The target was a DUF6933 domain-containing protein from Sedimentisphaerales, and the sequence used may represent a single domain. Its site was a largely helical surface bordered by strands and loops, and the binder was an 85-residue helical miniprotein. All structures and binding outcomes described here were computed rather than measured.

Target sequence: MFILHCTKKAQDRLKVKPADALSEPTTRFGNWYCNEFTASRRKYMIFVNERTLLPIVISVKGLKTSRDILELFKQRLFKAFLLLQLPEERFMPELMEMDEVVFAKTSNRSIIGSMNDIIAQTKFSSDYHGIDVDSPAMFETLSQIPLKANGYKRSTELVAELLRP

Starting binder sequence: SDKEKFEEILEIYKKLKEIRKEMVEENEDDEEELEEAKEKAEKFEEQEPKVIKILKESKDVDEALEKLSKLLSGFIVRVIYNLIN

Initially, binder helix 1 ran along the target helix bearing Asn116, Asp117, Lys123 and Phe124. Helix 2 met target Ile112 and Gly113, while helix 4 reached from Phe124 to the Ile145–Leu147 loop. Each candidate was made from the best design so far, termed the template, and compared with it. All mutations were in the binder and were introduced in groups, so none could be credited alone.

Computationally, the binder carrying p.Glu33Lys and p.Leu83Met bound very unfavorably compared with the template. In helix 2, Lys33 still touched target Thr7 but lacked the glutamate's hydrogen bond to Asn116. In helix 4, Met83 added target Tyr128 to its contacts with Phe124 and His129. These small changes did not explain so large a decline.

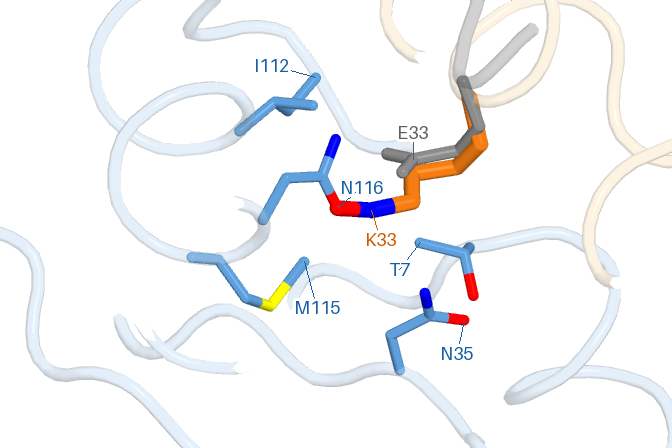
The p.Glu33Lys site with target Thr7, Ile112 and Asn116, showing the old side chain in gray, the new in orange and target residues in blue. Here and below, any dashes link polar atoms that lie close in one sampled model; the text follows the consensus of the predictions, so the two can differ.

The prediction for p.Glu26Leu, p.Glu36Gln and p.Lys40Asn was that binding fell sharply. No reliable bound arrangement emerged, leaving the new contacts unknown. Glu26, in helix 1, had paired with target Lys123 and hydrogen-bonded to the Thr38 backbone. In helix 2, Glu36 had bonded to target Asn116 and Lys40 had paired with Asp117. Removing two salt bridges together was a plausible cause.

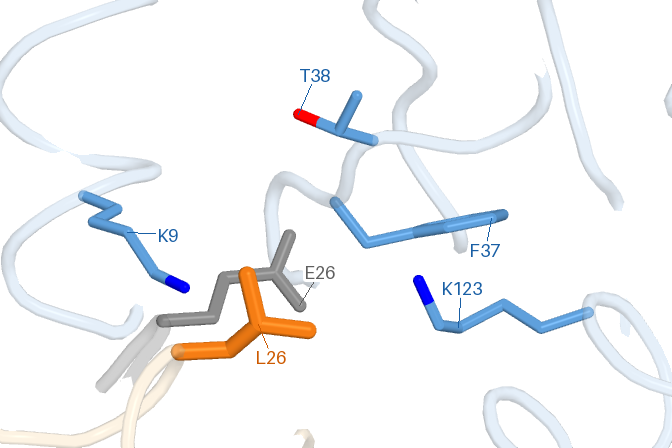
The p.Glu26Leu site with target Lys9, Phe37, Thr38 and Lys123.

Following p.Asn27Leu and p.Glu32Leu, the binder was expected to bind less tightly. Leu27, at the end of helix 1, gave up a hydrogen bond to target Lys9 and only grazed the surface. Leu32, in helix 2, rested against target Ser107 and Ile112 but could not bond to Thr106. Hydrocarbon side chains seemed poorly matched to this polar edge.

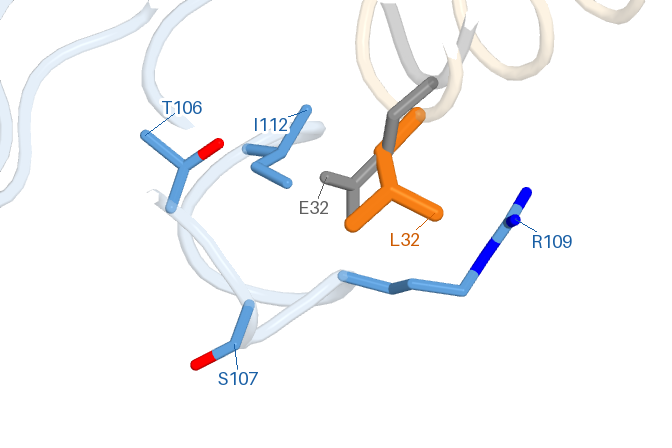
The p.Glu32Leu site with target Thr106, Ser107 and Ile112.

In the model, the binder carrying p.Asn27Glu, p.Phe75Asn and p.Val79Thr bound unfavorably relative to the template. Glu27 gained a salt bridge to target Lys9 and a hydrogen bond to Asn35. In helix 4, however, Asn75 lost the ring's packing against target Asp117 and Gln121, and Thr79 traded contact with Phe124 for a hydrogen bond to Gln121. The polar gains probably did not repay the lost packing.

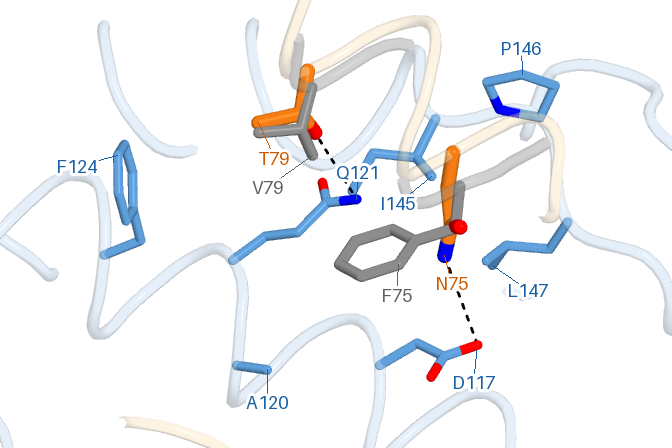
The p.Phe75Asn and p.Val79Thr sites with target Asp117, Gln121, Phe124 and Ile145.

For p.Met23Gln, p.Gly74Pro and p.Arg78Asn, predicted binding went up. In helix 1, Gln23 replaced methionine's broad packing with a hydrogen bond to the target Asn116 backbone. In helix 4, Pro74 lay against target Tyr152, which glycine had scarcely reached, and Asn78 preserved contact with Pro146. A directional bond and a more rigid backbone may both have helped. This candidate became the template.

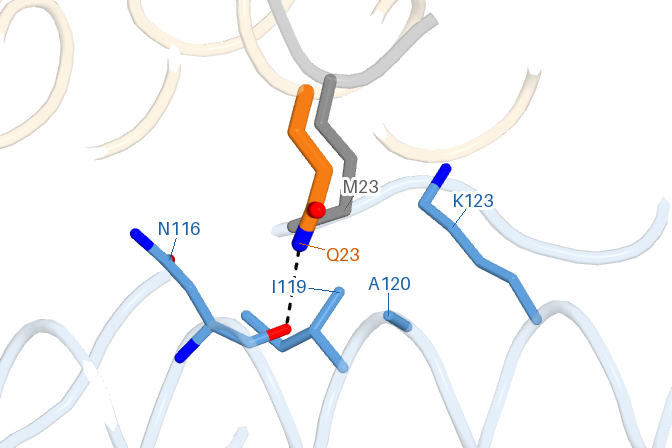
The p.Met23Gln site with target Asn116, Ile119, Ala120 and Lys123.

After p.Ala37Leu and p.Phe75Lys, the binder was predicted to bind much less tightly. Leu37 extended from helix 2 onto target Asn116, and binder Arg20 lost its bond to that residue's backbone. Lys75 shifted from target Ala120, Gln121 and Ile145 toward Ile118 and Leu147, touching Asp117 without forming a salt bridge. Placing a charge in this partly hydrophobic patch was probably costly.

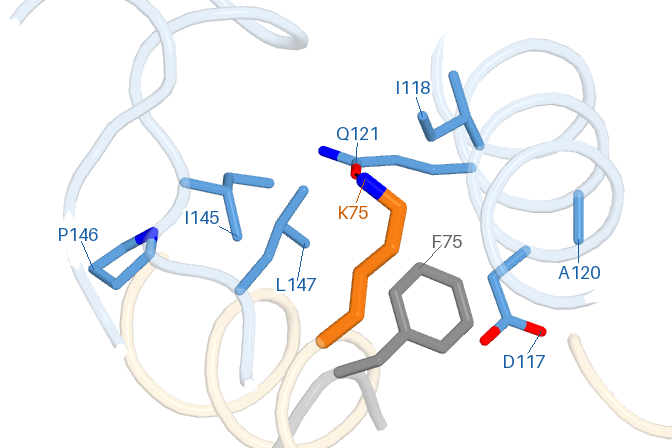
The p.Phe75Lys site with target Asp117, Ile118, Ile145 and Leu147.

The binder carrying p.Arg20Val and p.Asn27Leu was computed to bind far less favorably than the template. From helix 1, Arg20 had reached both target Asp117 and the Asn116 backbone, whereas the short, uncharged valine made no lasting contact. Leu27 forfeited the template's hydrogen bond to target Asn35. Binder Glu22 and Glu26 also lost contacts, suggesting a wider loosening of the helix.

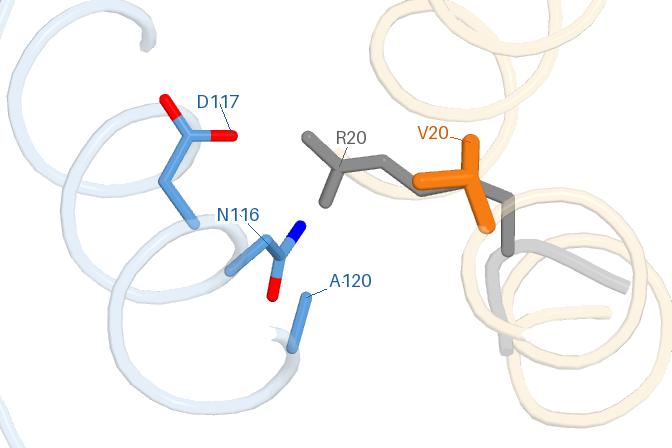
The p.Arg20Val site with target Asn116 and Asp117.

With p.Glu22Ala and p.Glu39Gln, modelled binding was down. Ala22, in helix 1, lost a salt bridge to target Lys123, and Gln39, in helix 2, lost one to Arg109, as did the neighboring binder Glu35. Glutamine kept the shape of glutamate without its charge, so weaker attraction to these basic residues was a likely explanation.

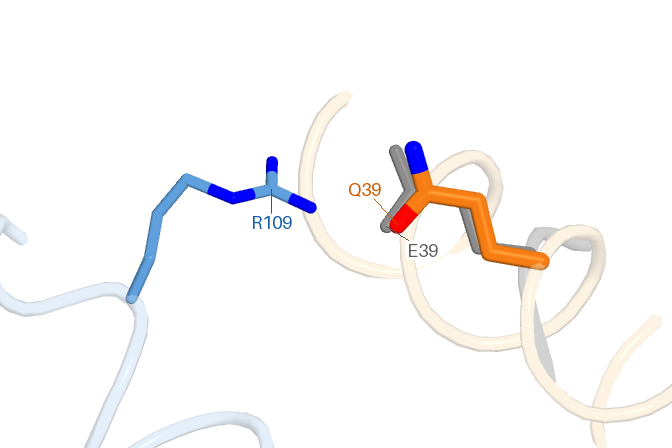
The p.Glu39Gln site with target Arg109.

Following p.Glu18Lys, p.Glu33Ala and p.Leu83Phe, tighter binding was predicted. Position 18, in helix 1, had no persistent target contact before or after. Phe83 packed against target Phe124 as well as Tyr128 and His129, possibly benefiting from these aromatic neighbors. Ala33 shed the glutamate's contacts with target Thr7 and Asn116, indicating that they were dispensable. All three mutations entered the template.

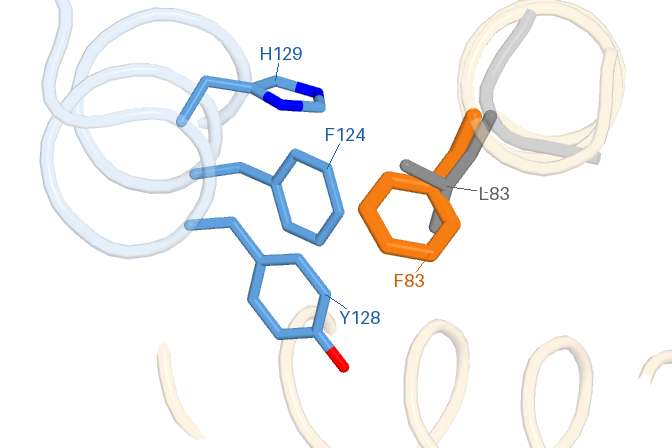
The p.Leu83Phe site with target Phe124, Tyr128 and His129.

Computationally, the binder carrying p.Glu26Ile and p.Phe75Tyr compared very unfavorably with the template. Ile26 touched target Lys9 but lost Phe37, Thr38 and the Lys123 salt bridge, again suggesting a need for the carboxylate. Tyr75 moved off target Ala120 and Gln121 toward Ile118 and Leu147, perhaps to accommodate its hydroxyl group.

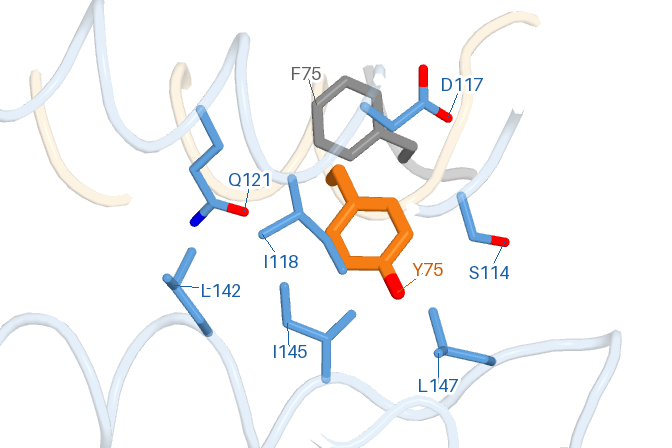
The p.Phe75Tyr site with target Asp117, Ile118, Gln121 and Leu147.

The computed result for p.Gln23Glu and p.Pro74Met was a drop in binding. Glu23 touched target Asn116 but no longer bonded to its backbone, consistent with the loss of glutamine's hydrogen-donating amide. Met74 kept target Tyr152 and added Pro146, although it lacked proline's rigidity.

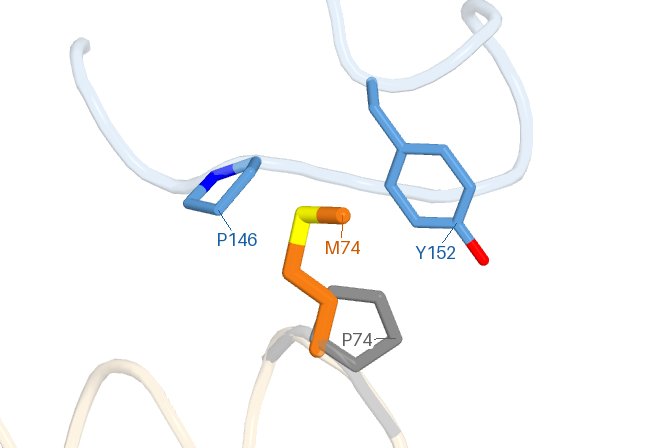
The p.Pro74Met site with target Pro146 and Tyr152.

After p.Gln23Met, p.Ala37Leu and p.Lys40Glu, the binder was expected to hold the target less tightly. Met23 recovered its original packing at the expense of the bond to the target Asn116 backbone, and Leu37 again pressed on Asn116. Glu40 hydrogen-bonded to that residue but lost lysine's links to target Gly113 and Asp117. An acid near Asp117 was probably unfavorable.

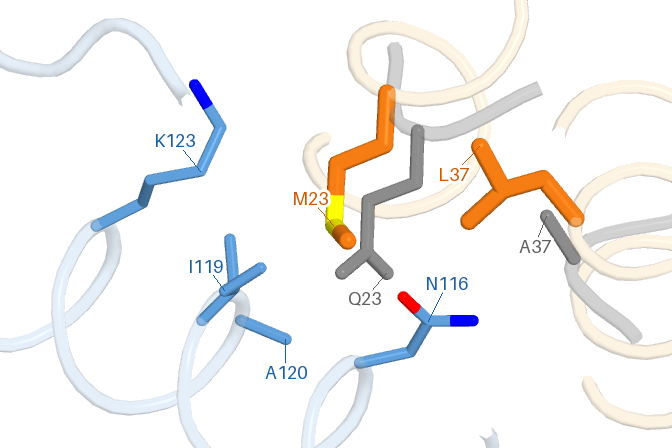
The p.Gln23Met and p.Ala37Leu sites with target Asn116, Ile119, Ala120 and Lys123.

In the model, the binder carrying p.Glu26Pro, p.Phe75Trp and p.Phe83Val bound less favorably than the template. Pro26 retained none of the glutamate's contacts and may have disturbed helix 1. Trp75 hydrogen-bonded to target Asp117 and kept most of the packing, while Val83 lost only His129. The loss at position 26 appeared the likeliest cause.

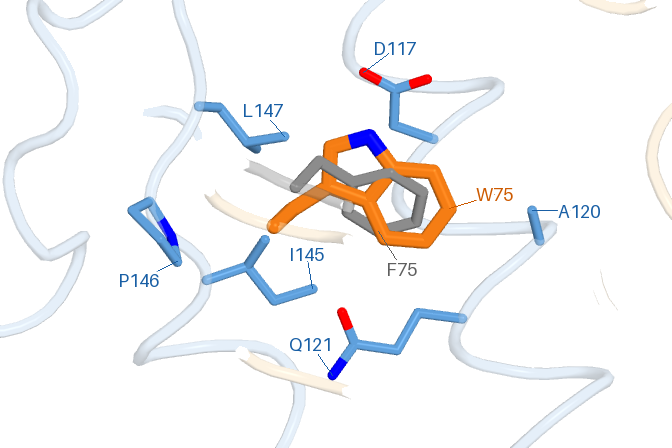
The p.Phe75Trp site with target Asp117, Gln121 and Ile145.

For p.Glu35Tyr, p.Ala37Pro and p.Asn78Ser, predicted binding fell steeply. Tyr35 and Pro37 leaned on target Arg109 and Asn116, respectively, where their predecessors had made little contact, and Ser78 still met Pro146. These contacts did not account for the decline, but proline may have distorted helix 2.

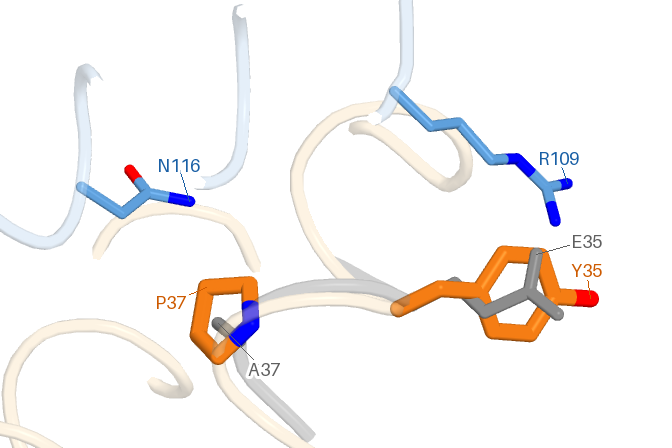
The p.Glu35Tyr and p.Ala37Pro sites with target Arg109 and Asn116.

Following p.Arg20Thr, p.Phe75Tyr and p.Val79Met, much weaker binding was predicted. Like valine, Thr20 lost the links to target Asn116 and Asp117, probably because it lacked both reach and charge. Tyr75 again left target Ala120 and Gln121, while Met79 kept Phe124 and added Gln121, which evidently did not compensate.

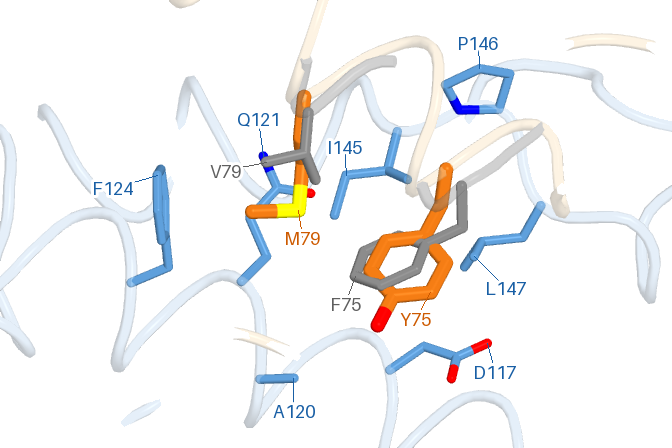
The p.Phe75Tyr and p.Val79Met sites with target Asp117, Gln121, Phe124 and Leu147.

Computationally, the binder carrying p.Glu36Asp and p.Phe83Ala bound favorably compared with the template. Asp36 kept the hydrogen bond to target Asn116 while shedding packing against Arg109, Ile112 and Gly113. Ala83 lost target His129 but retained Phe124 and Tyr128, so an aromatic ring was not required there. Binder Glu8 and Ile12 gained contacts with Tyr128, and Glu32 with target Thr106, suggesting that smaller side chains let their neighbors settle. Both mutations were retained.

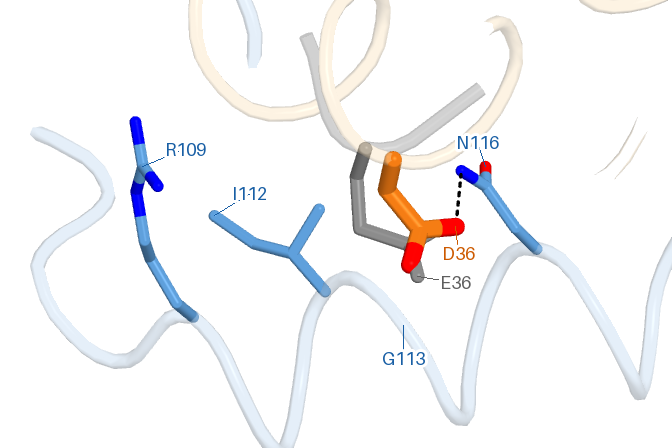
The p.Glu36Asp site with target Arg109, Ile112, Gly113 and Asn116.

This last candidate was the best overall, with a confidently modelled interface and much better predicted binding than the starting design. Relative to the start, it carried p.Glu18Lys, p.Met23Gln, p.Glu33Ala, p.Glu36Asp, p.Gly74Pro, p.Arg78Asn and p.Leu83Ala.

Final binder sequence: SDKEKFEEILEIYKKLKKIRKEQVEENEDDEEALEDAKEKAEKFEEQEPKVIKILKESKDVDEALEKLSKLLSPFIVNVIYNAIN

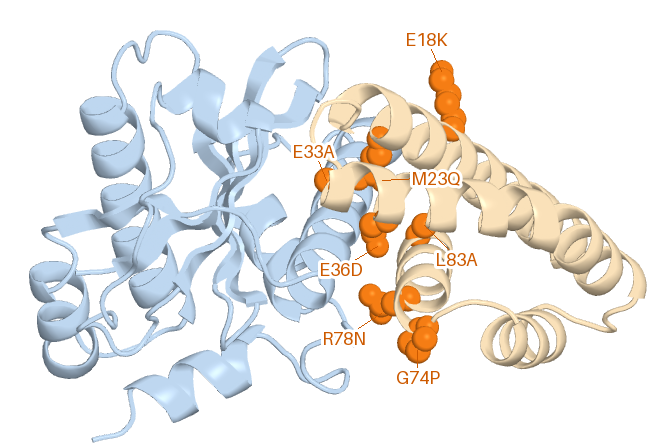
The final complex, with the target in pale blue, the binder in pale orange and side chains differing from the start as orange spheres.

Overall, the predictions favored a hydrophobic contact zone flanked by matched charges. Binder Ile12, Leu16, Ile19, Val79 and Ala83 surrounded target Phe124, while Phe75 lay against Gln121 and Ile145, and Pro74 against Tyr152. Long basic side chains were favored at binder positions 20 and 40, facing target Asp117, and glutamates at 22 and 26, facing Lys123. Acidic residues on helix 2 suited target Arg109. Hydrogen bonds came from binder Gln23 and Asp36 to target Asn116, and from binder Asn27 to target Asn35. Alanine sufficed at binder positions 33 and 83.

Within the limits of grouped mutations, the predictions argued against replacing binder Arg20, Glu26, Lys40 or Phe75, placing leucine at the polar edge, or putting leucine or proline at position 37. Preserving well-matched polar partners appeared to matter more than simply adding contact.